# Mutations in an antibody Fv modelled against an Amphi-Trp domain-containing protein

Target, an Amphi-Trp domain-containing protein from Planococcaceae: MSKKRTKPAKKVLVDYEEKMSLPFAASYLQQIATKFKEDQRFTLTVGDESFDIVPSSQVELEIKLEQRGSKYKFEIELEWDEAKADQTLSIE

Starting Fv, numbered sequentially along each chain: VH: QVQLRESGPGLVKPSQTLSLTCTVSGDSVTSDNTAWNWIRQRPGRGLEWIGYIMLLGLTSYNPSLRSRIAISLETAKNQLSLRLSSVSAADTAIYYCARDYYYSSSGYLSAALDFWGQGTLVTVSS VL: DIQMTQSPSSLSASVGDRVTITCRASHNISNKLNWYQQKPGKAPKLLIYAASRLQSGVPSRFSGSGSRTDFTLTISSLQPEDFAAYYCQQSLNNTLTFGQGTRLEIK

Co-folded model of the target and the binder:
């Protein structure tokens, strides 16, 4: 057993992947951005279950563009640690 | 053919919650490139957008009504619903549901309300 | 919020006339503007999307033009069945807004 606690297993709460038009995807992303700006949160519903997305006031934004042959993958990720929520003392 | 039909009580008392259902046939409320809208028209007035719901239950609401609106999907029944709380006489209107379809073509990013229900009158009265 | 202002609020015209209705947006909305027709007692019907694209099944006497903030719906030769209210609607952002409407009456 490691002396530091082992990483908890990854738990996937929502996993959605479908083909869609660029205008639809753009509208979806715009709505998410608006909810973060106005409400700092939003809710997703999958079947009968609801999942609250409640980021900390400080987040890590990752933007990554990958190419494999003719295929492209553009990733936007927001990451936060609930254990460190609302820490405002980050310097530099 | 895509068809939408609104249903619900035609009379609601002031301060109660207005509840409507829109049943969709010929399309899925979870289909890609769509968002599902509620629009109303008060007597003698123009069209007023209430809100929409799209994939994974993501909603957008008219800011002037936002605190009173709840829109949800009932995917097993292929339905969307509207709840409008704390109603008054000002909420008397014909309520429509409508599909917003996101058109995709070279260089165009656009959406339009291409299918509408017939509308249902809701009267708020003592 | 993006405000949509239609002009005129009502007008009367004769069968065969050319009719124009204008819509002004408070912000640049590119070509993200739709036009709807609503006949008395009926649900609205999509006429034009993306400012100028004619919806399937809509007669060719209807046309749309404009971009950015100023848009026009034109009926080139008015028919009796064109008596209706007409609404513009912006589709740029996630908060849909309609113009206040234009009532077209046939003389």
């Amino acid at each position: 057993m490691s002396k530091k606690r082992t990483k908890p297993a990854k738990k996937v709460l929502v996993d959605y992947e479908e083909k869609m038009s660029l205008p639809f995807a753009a509208s979806y992303l715009q709505q998410i951005a608006t909810k973060f700006k106005e409400d700092q949160r939003f809710t997703l519903t999958v079947g009968d279950e609801s999942f609250d997305i409640v980021p900390s006031s400080q987040v890590e934004l990752e933007i990554k563009l990958e190419q494999r042959g003719s295929k492209y993958k553009f990733e936007i990720e927001l990451e936060w640690d609930e254990a460190k929520a609302d820490q405002t003392l980050s310097i530099e | 053919q895509v068809q939408l039909r609104e249903s619900g009580p035609g009379l609601v008392k002031p301060s109660q919650t207005l509840s409507l259902t829109c049943t969709v046939s010929g399309d899925s409320v979870t289909s890609d490139n769509t968002a599902w809208n509620w629009i109303r028209q008060r007597p003698g007035r123009g069209l007023e957008w209430i809100g929409y719901i799209m994939l994974l239950g993501l909603t957008s609401y008219n800011p002037s009504l936002r605190s009173r609106i709840a829109i949800s999907l009932e995917t097993a029944k292929n339905q969307l619903s509207l709840r409008l709380s704390s109603v008054s006489a000002a909420d008397t209107a014909i309520y429509y549901c409508a599909r917003d379809y996101y058109y995709s073509s070279s260089g165009y990013l656009s959406a339009a309300l291409d299918f509408w229900g017939q509308g249902t009158l809701v009267t708020v009265s003592s | 919020d993006i405000q949509m202002t239609q002009s005129p609020s009502s007008l009367s015209a004769s069968v065969g006339d050319r009719v124009t209705i204008t819509c002004r947006a408070s912000h640049n909305i590119s070509n993200k503007l739709n036009w709807y027709q609503q006949k008395p007692g009926k649900a609205p019907k999509l006429l034009i999307y993306a400012a100028s694209r004619l919806q399937s099944g809509v007669p060719s006497r209807f046309s749309g033009s404009g971009s950015r903030t100023d848009f026009t719906l034109t009926i080139s030769s008015l028919q009796p069945e064109d008596f209706a209210a007409y609404y513009c609607q912006q589709s740029l952002n996630n908060t849909l807004t309609f113009g206040q409407g234009t009532r077209l009456e046939i003389k």

All structures and effects described here come from comparing predicted complexes, and none is measured.

## Heavy L56Y+L58A+Y102H and light N93I

The predicted binding call for this mutant is a loss against the template, meaning the best design so far. In the template, heavy Leu56 and Leu58 of CDR-H2 lie against a largely hydrophobic target patch that includes Tyr16, Tyr28, Phe42 and Leu44. Heavy Tyr102 of CDR-H3 covers target Pro23 and Phe24, whereas light Asn93 only grazes the target. The mutant cannot be placed reliably, but the smaller residues at 58 and 102 plausibly give up packing.

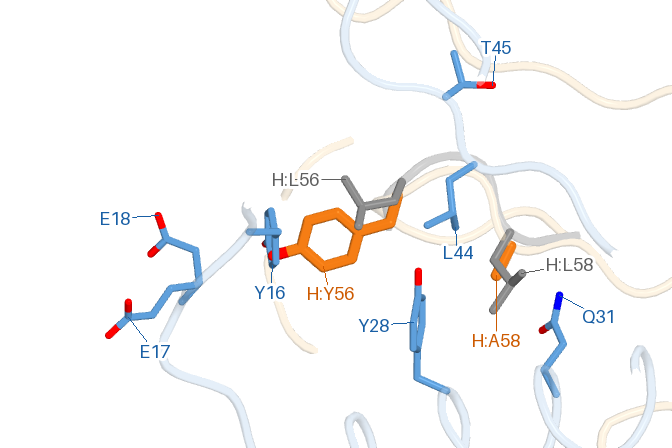
Heavy L56Y+L58A overlaid on the template pose near target Tyr16, Tyr28, Gln31 and Leu44, with old side chains gray, new ones orange and target residues blue. Throughout, dashed lines are the polar contacts of just the one model drawn; some don't hold up in repeat predictions, and the text doesn't count them.

## Light N93D+N94D

In the prediction, N93D+N94D seems to hurt. Light Asn94 of CDR-L3 hydrogen-bonds to the backbone and side chain of target Ser27 and rests against Gln30 and Gln31. Aspartate keeps the shape but cannot donate a side-chain hydrogen bond, and adjacent negative charges may be costly to bury. The mutant's pose is too uncertain to confirm either explanation.

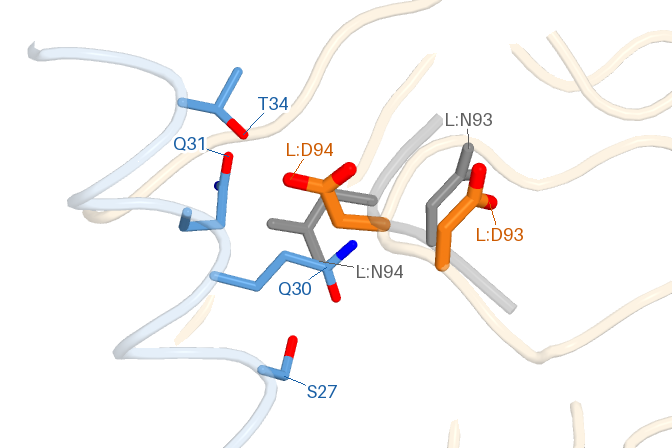
Light N93D+N94D beside target Ser27, Gln30, Gln31 and Thr34.

## Heavy L56S+Y102T+Y103L and light N94Q

Compared with the template, the computed binding outcome for this mutant is a loss, and no dependable pose emerges. Serine and threonine offer much less nonpolar surface than heavy Leu56 and Tyr102. Glutamine at light 94 retains the amide but may overreach target Ser27. Heavy Tyr103 has little contact to lose.

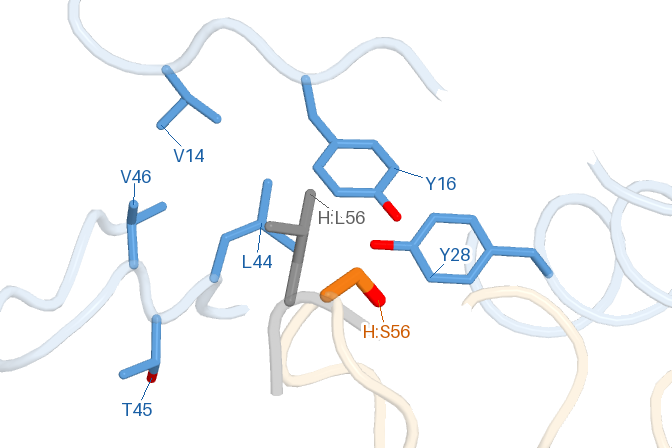
Heavy L56S overlaid on the template pose near target Tyr16, Leu44, Thr45 and Val46.

## Heavy Y52W+L58D+Y108D+S110Y

Predicted engagement of the target by this mutant wanes, leaving its placement unresolved. L58D introduces a charge where leucine meets target Tyr28 and Phe42, and Y52W removes a hydroxyl suited to hydrogen bonding with target Gln31. Either could contribute. Heavy Tyr108 and Ser110 make little or no contact, although replacing them could reshape CDR-H3.

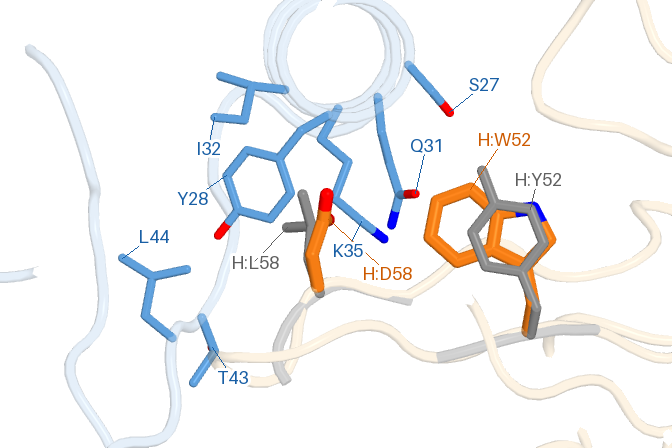
Heavy Y52W+L58D overlaid on the template pose near target Tyr28, Gln31 and Lys35.

## Heavy L56F+S60A+Y102E+L109A

The modelled binding call for these mutations is a loss. Heavy Tyr102 and Leu109 both contact target Pro23, whose nonpolar ring is probably served less well by glutamate and alanine. Phenylalanine keeps heavy 56 hydrophobic but needs more room, while heavy Ser60 is peripheral. The new contacts cannot be determined with confidence.

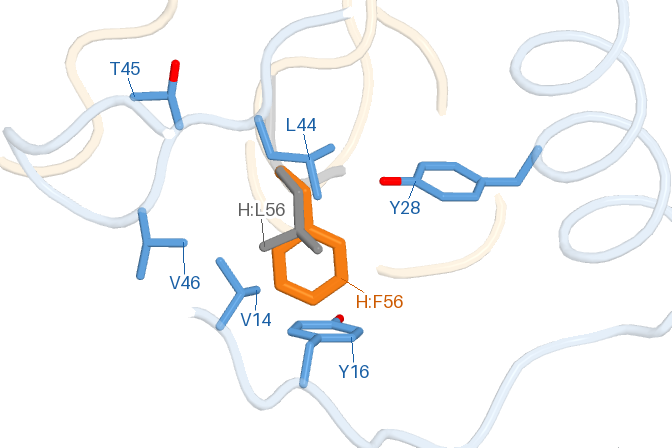
Heavy L56F overlaid on the template pose near target Tyr16, Tyr28 and Leu44.

## Heavy L58Y+Y103I

Judging by the prediction, L58Y+Y103I hurts. Heavy Leu58 sits among target Tyr28, Gln31, Lys35 and Phe42, where a rigid ring may not fit. Heavy Tyr103 merely brushes target Pro23, making position 58 the likelier cause, though the mutations are not separated and the pose is unreliable.

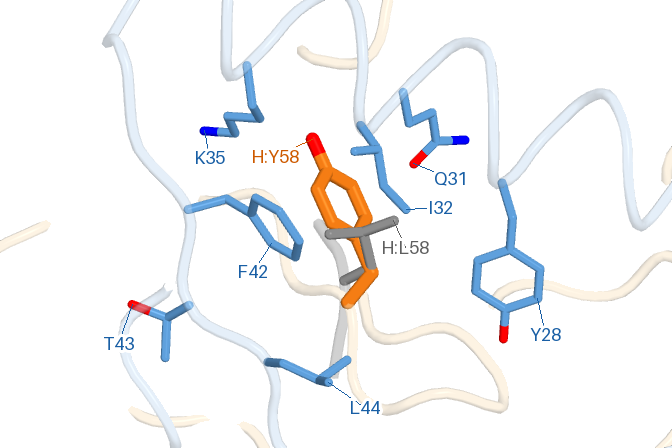
Heavy L58Y among target Tyr28, Gln31, Lys35 and Phe42.

## Heavy G57L+L58V+S60K+S104T

Relative to the template, the expected binding outcome for this mutant is a loss, with no well-defined pose. Heavy Gly57 lies close to target Thr43 and Thr45, so leucine could crowd that strand or strain the loop. Valine shortens the reach of heavy 58. The other mutations add bulk near target Gln31 and Pro23.

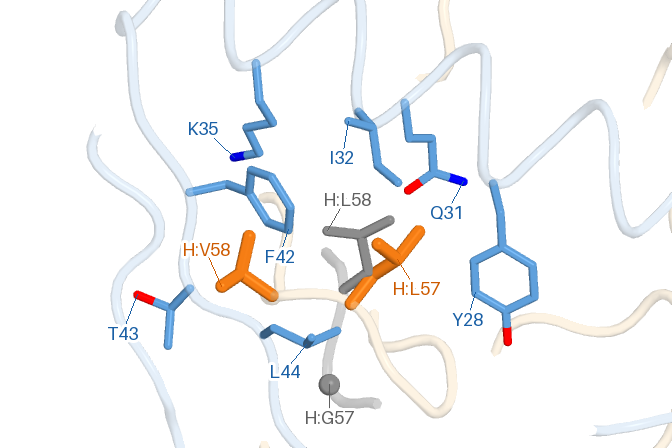
Heavy G57L+L58V near target Tyr28, Phe42, Thr43 and Leu44.

## Heavy L55W+Y102S+S110L and light N94S

Modelled engagement by this mutant weakens, and its position on the target is uncertain. Heavy Leu55 nestles among target Tyr16, Phe24 and Tyr28, a space that tryptophan may overfill. Serines at heavy 102 and light 94 shorten side chains that hydrogen-bond to target Ser27. Heavy Ser110 has only a glancing contact with target Pro23.

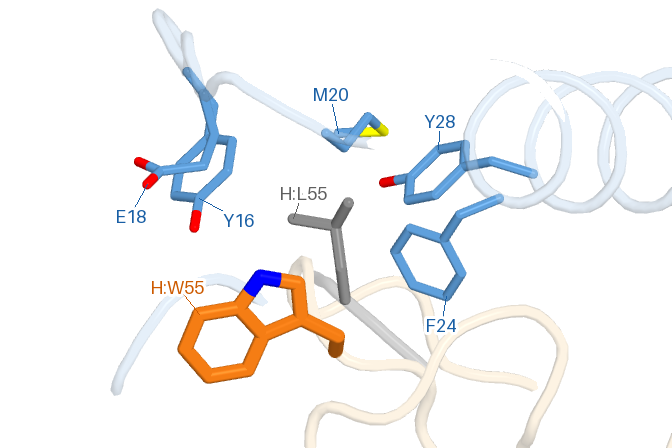
Heavy L55W among target Tyr16, Met20, Phe24 and Tyr28.

## Heavy D32R+T34N+L58G+Y102K

The computed binding call for these mutations is a loss. Glycine removes the packing side chain at heavy 58, and lysine replaces the ring facing target Pro23 and Phe24 with a flexible, charged chain. In CDR-H1, D32R reverses a charge beside target Met20, and T34N alters a marginal contact with target Phe24. Without a trustworthy pose, their shares remain unknown.

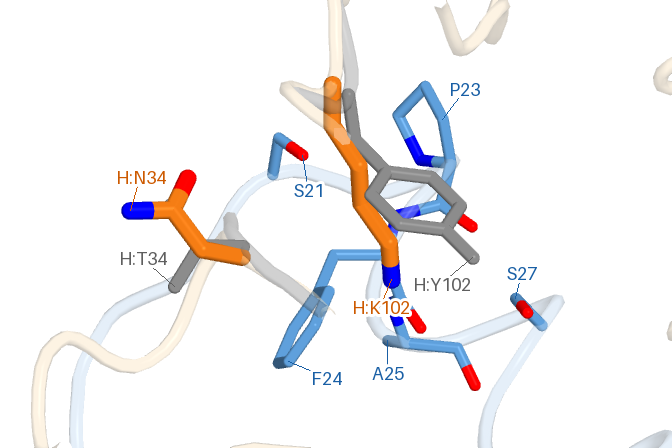
Heavy T34N+Y102K overlaid on the template pose near target Ser21, Pro23, Phe24 and Ser27.

## Heavy M54L+L55P+Y101H+Y108I

This combination seems to hurt predicted binding and yields no settled pose. Heavy Met54 and Leu55 both lean on target Phe24 and Tyr28, and the Leu55 backbone hydrogen-bonds to that tyrosine. Proline could distort this arrangement, and leucine is less adaptable than methionine. Heavy Tyr101 and Tyr108 have no persistent target contact.

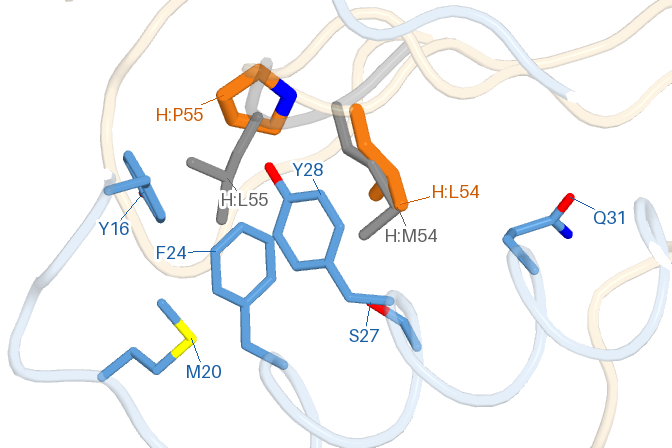
Heavy M54L+L55P near target Tyr16, Phe24 and Tyr28.

## Heavy D32N+L109N

Against the template, the predicted binding outcome for D32N+L109N is a gain. Heavy Asn32 keeps the contact with target Met20 and adds hydrogen bonds to target Tyr16 and the Lys19 backbone. A neutral hydrogen-bond donor may suit this spot better than aspartate, although D32N is not tested alone. Heavy Asn109 still touches target Pro23, so leucine appears dispensable there. Both mutations enter the template.

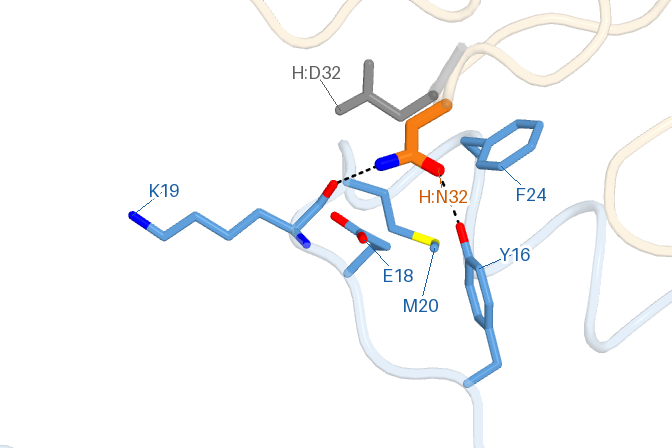
Heavy D32N beside target Tyr16, Lys19 and Met20.

## Heavy L56I+T59N+Y102R+S104M

Computed engagement by this mutant falls sharply, and it cannot be positioned with confidence. In the template, heavy Tyr102 packs against target Pro23, Phe24 and Ser27 and hydrogen-bonds to Ser21 and Ser27, a fit that arginine may not reproduce. Isoleucine moves the branch point at heavy 56 next to a backbone that pairs with target Thr45. T59N alters a residue bonded to target Gln31 and Lys35, and S104M adds bulk beside target Pro23.

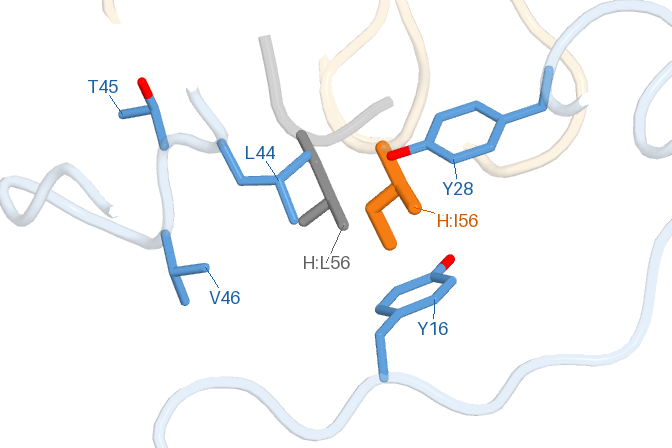
Heavy L56I overlaid on the template pose near target Tyr16, Leu44 and Thr45.

## Heavy N32S+Y52H+T59N+Y103S

The modelled binding call for these mutations is a gain. Heavy Ser32 gives up the bond to target Tyr16, but keeps those contacts with the Lys19 backbone and Met20 and now touches Glu18. Heavy His52 hydrogen-bonds to target Gln31, which Tyr52 only skims in the template, and heavy Asn59 adds a side-chain bond to target Lys35. These polar contacts may outweigh the packing that light Asn94 loses against target Gln30 and Gln31. Heavy Ser103 stays peripheral. The whole set is carried forward.

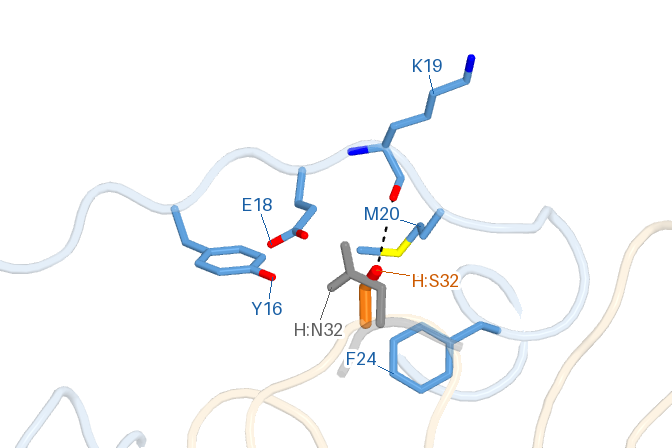
Heavy N32S beside target Glu18, Lys19 and Met20.

## Heavy L56I+Y102W

In the prediction, L56I+Y102W seems to hurt considerably. Heavy Trp102 still covers target Pro23, Phe24 and Ser27 but loses the hydrogen bonds to Ser21 and Ser27, suggesting that aromatic bulk alone is insufficient. Heavy Ile56 retains its contacts and reaches target Val46, while neighboring heavy Leu55 slips off target Tyr28. Light Asn94 regains contact with target Gln31. Either mutation could drive the loss.

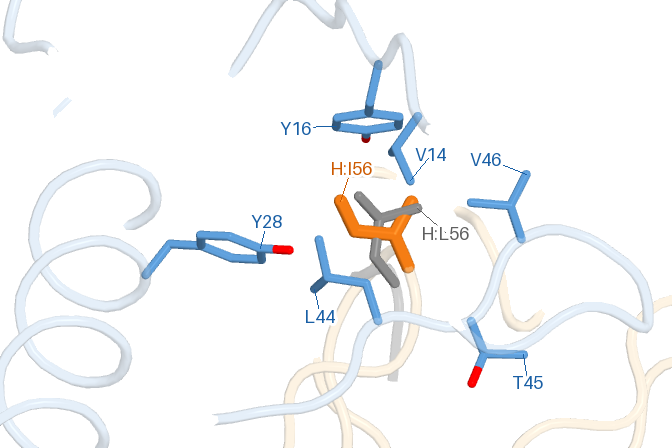
Heavy L56I near target Tyr16, Leu44, Thr45 and Val46.

## Heavy N59T+S104D

With the template as the reference, the expected binding outcome for N59T+S104D is a large gain. The restored heavy Thr59 keeps the backbone bonds to target Gln31 and Lys35 and, like asparagine, bonds to Lys35 through its side chain. Heavy Asp104 rests on target Pro23, which serine only grazes in the template. Heavy Met54 and light Asn94 also pick up contact with target Gln31. The fit may be closer overall, but these modest differences do not fully explain so large an effect. Both mutations are kept.

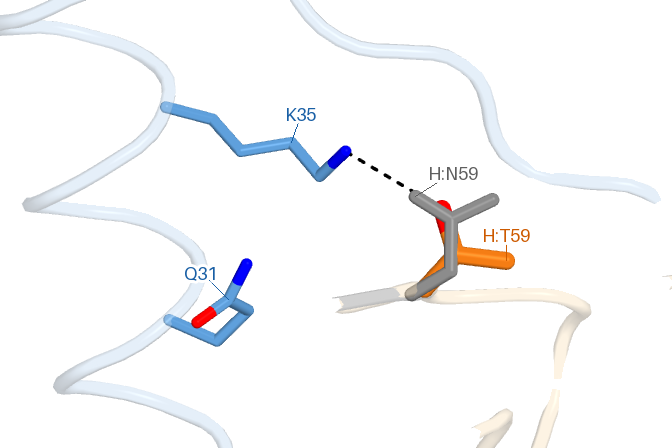
Heavy N59T beside target Gln31 and Lys35.

## Heavy L56I+T59V

Predicted engagement by the L56I+T59V mutant drops steeply. Valine resembles threonine but has no hydroxyl, and heavy 59 loses its side-chain bond to target Lys35 along with its backbone bond to Gln31. Heavy Ile56 again reaches target Val46, while heavy Leu55 loses target Phe24. Contacts also shift at heavy 32, 52 and 54, including new hydrogen bonds to target Glu18 and Gln31, without rescuing the mutant. Isoleucine may displace the CDR-H2 tip, but its effect is never isolated.

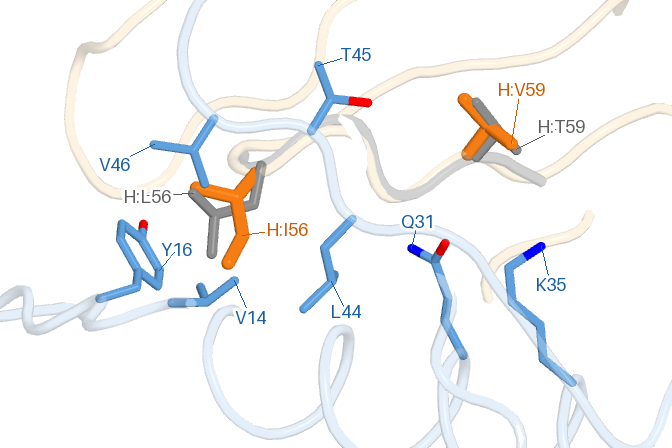
Heavy L56I+T59V near target Tyr16, Gln31, Lys35, Leu44 and Val46.

## The resulting design and the target's preferences

The best design carries heavy D32S+Y52H+Y103S+S104D+L109N. It is predicted to bind far better than the starting Fv, with moderate confidence in the modelled interface.

Its sequence is: VH: QVQLRESGPGLVKPSQTLSLTCTVSGDSVTSSNTAWNWIRQRPGRGLEWIGHIMLLGLTSYNPSLRSRIAISLETAKNQLSLRLSSVSAADTAIYYCARDYYSDSSGYNSAALDFWGQGTLVTVSS VL: DIQMTQSPSSLSASVGDRVTITCRASHNISNKLNWYQQKPGKAPKLLIYAASRLQSGVPSRFSGSGSRTDFTLTISSLQPEDFAAYYCQQSLNNTLTFGQGTRLEIK

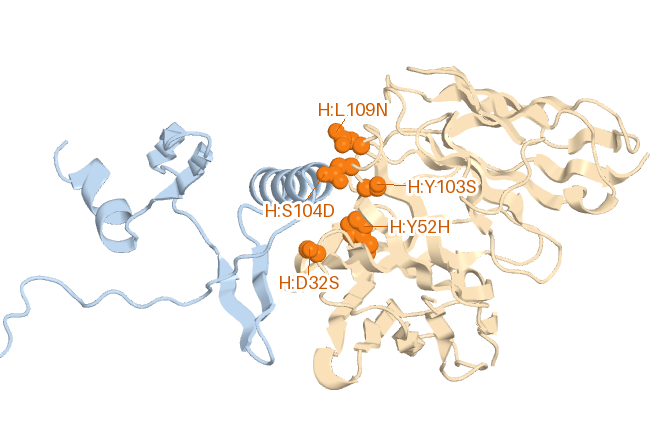
The whole final complex, with the target pale blue, the Fv pale orange and side chains that differ from the start as orange spheres.

The predictions favor a CDR-H2 core of medium-sized hydrophobic side chains. Heavy Met54, Leu55, Leu56 and Leu58 cover target Tyr16, Phe24, Tyr28, Ile32, Phe42 and Leu44, and the heavy Leu56 backbone pairs with target Thr45. Heavy 102 appears best as tyrosine, lying against target Phe24 and Ser27.

Around this core, the models favor compact polar residues: heavy Ser32 at the target Lys19 backbone, heavy Asn33 at target Ser21, heavy Thr59 at target Gln31 and Lys35, and light Asn94 at target Ser27. Heavy Arg66 in the framework supplies a positive charge for target Glu38 and Asp39. Beside target Pro23, heavy 104 and 109 accept aspartate and asparagine.

The predictions argue against enlarging, trimming or rebranching the CDR-H2 leucines, replacing heavy Tyr102 or light Asn94, and making heavy 59 nonpolar. Because every mutant combines several mutations, these preferences are inferred from patterns and are not established for any single position.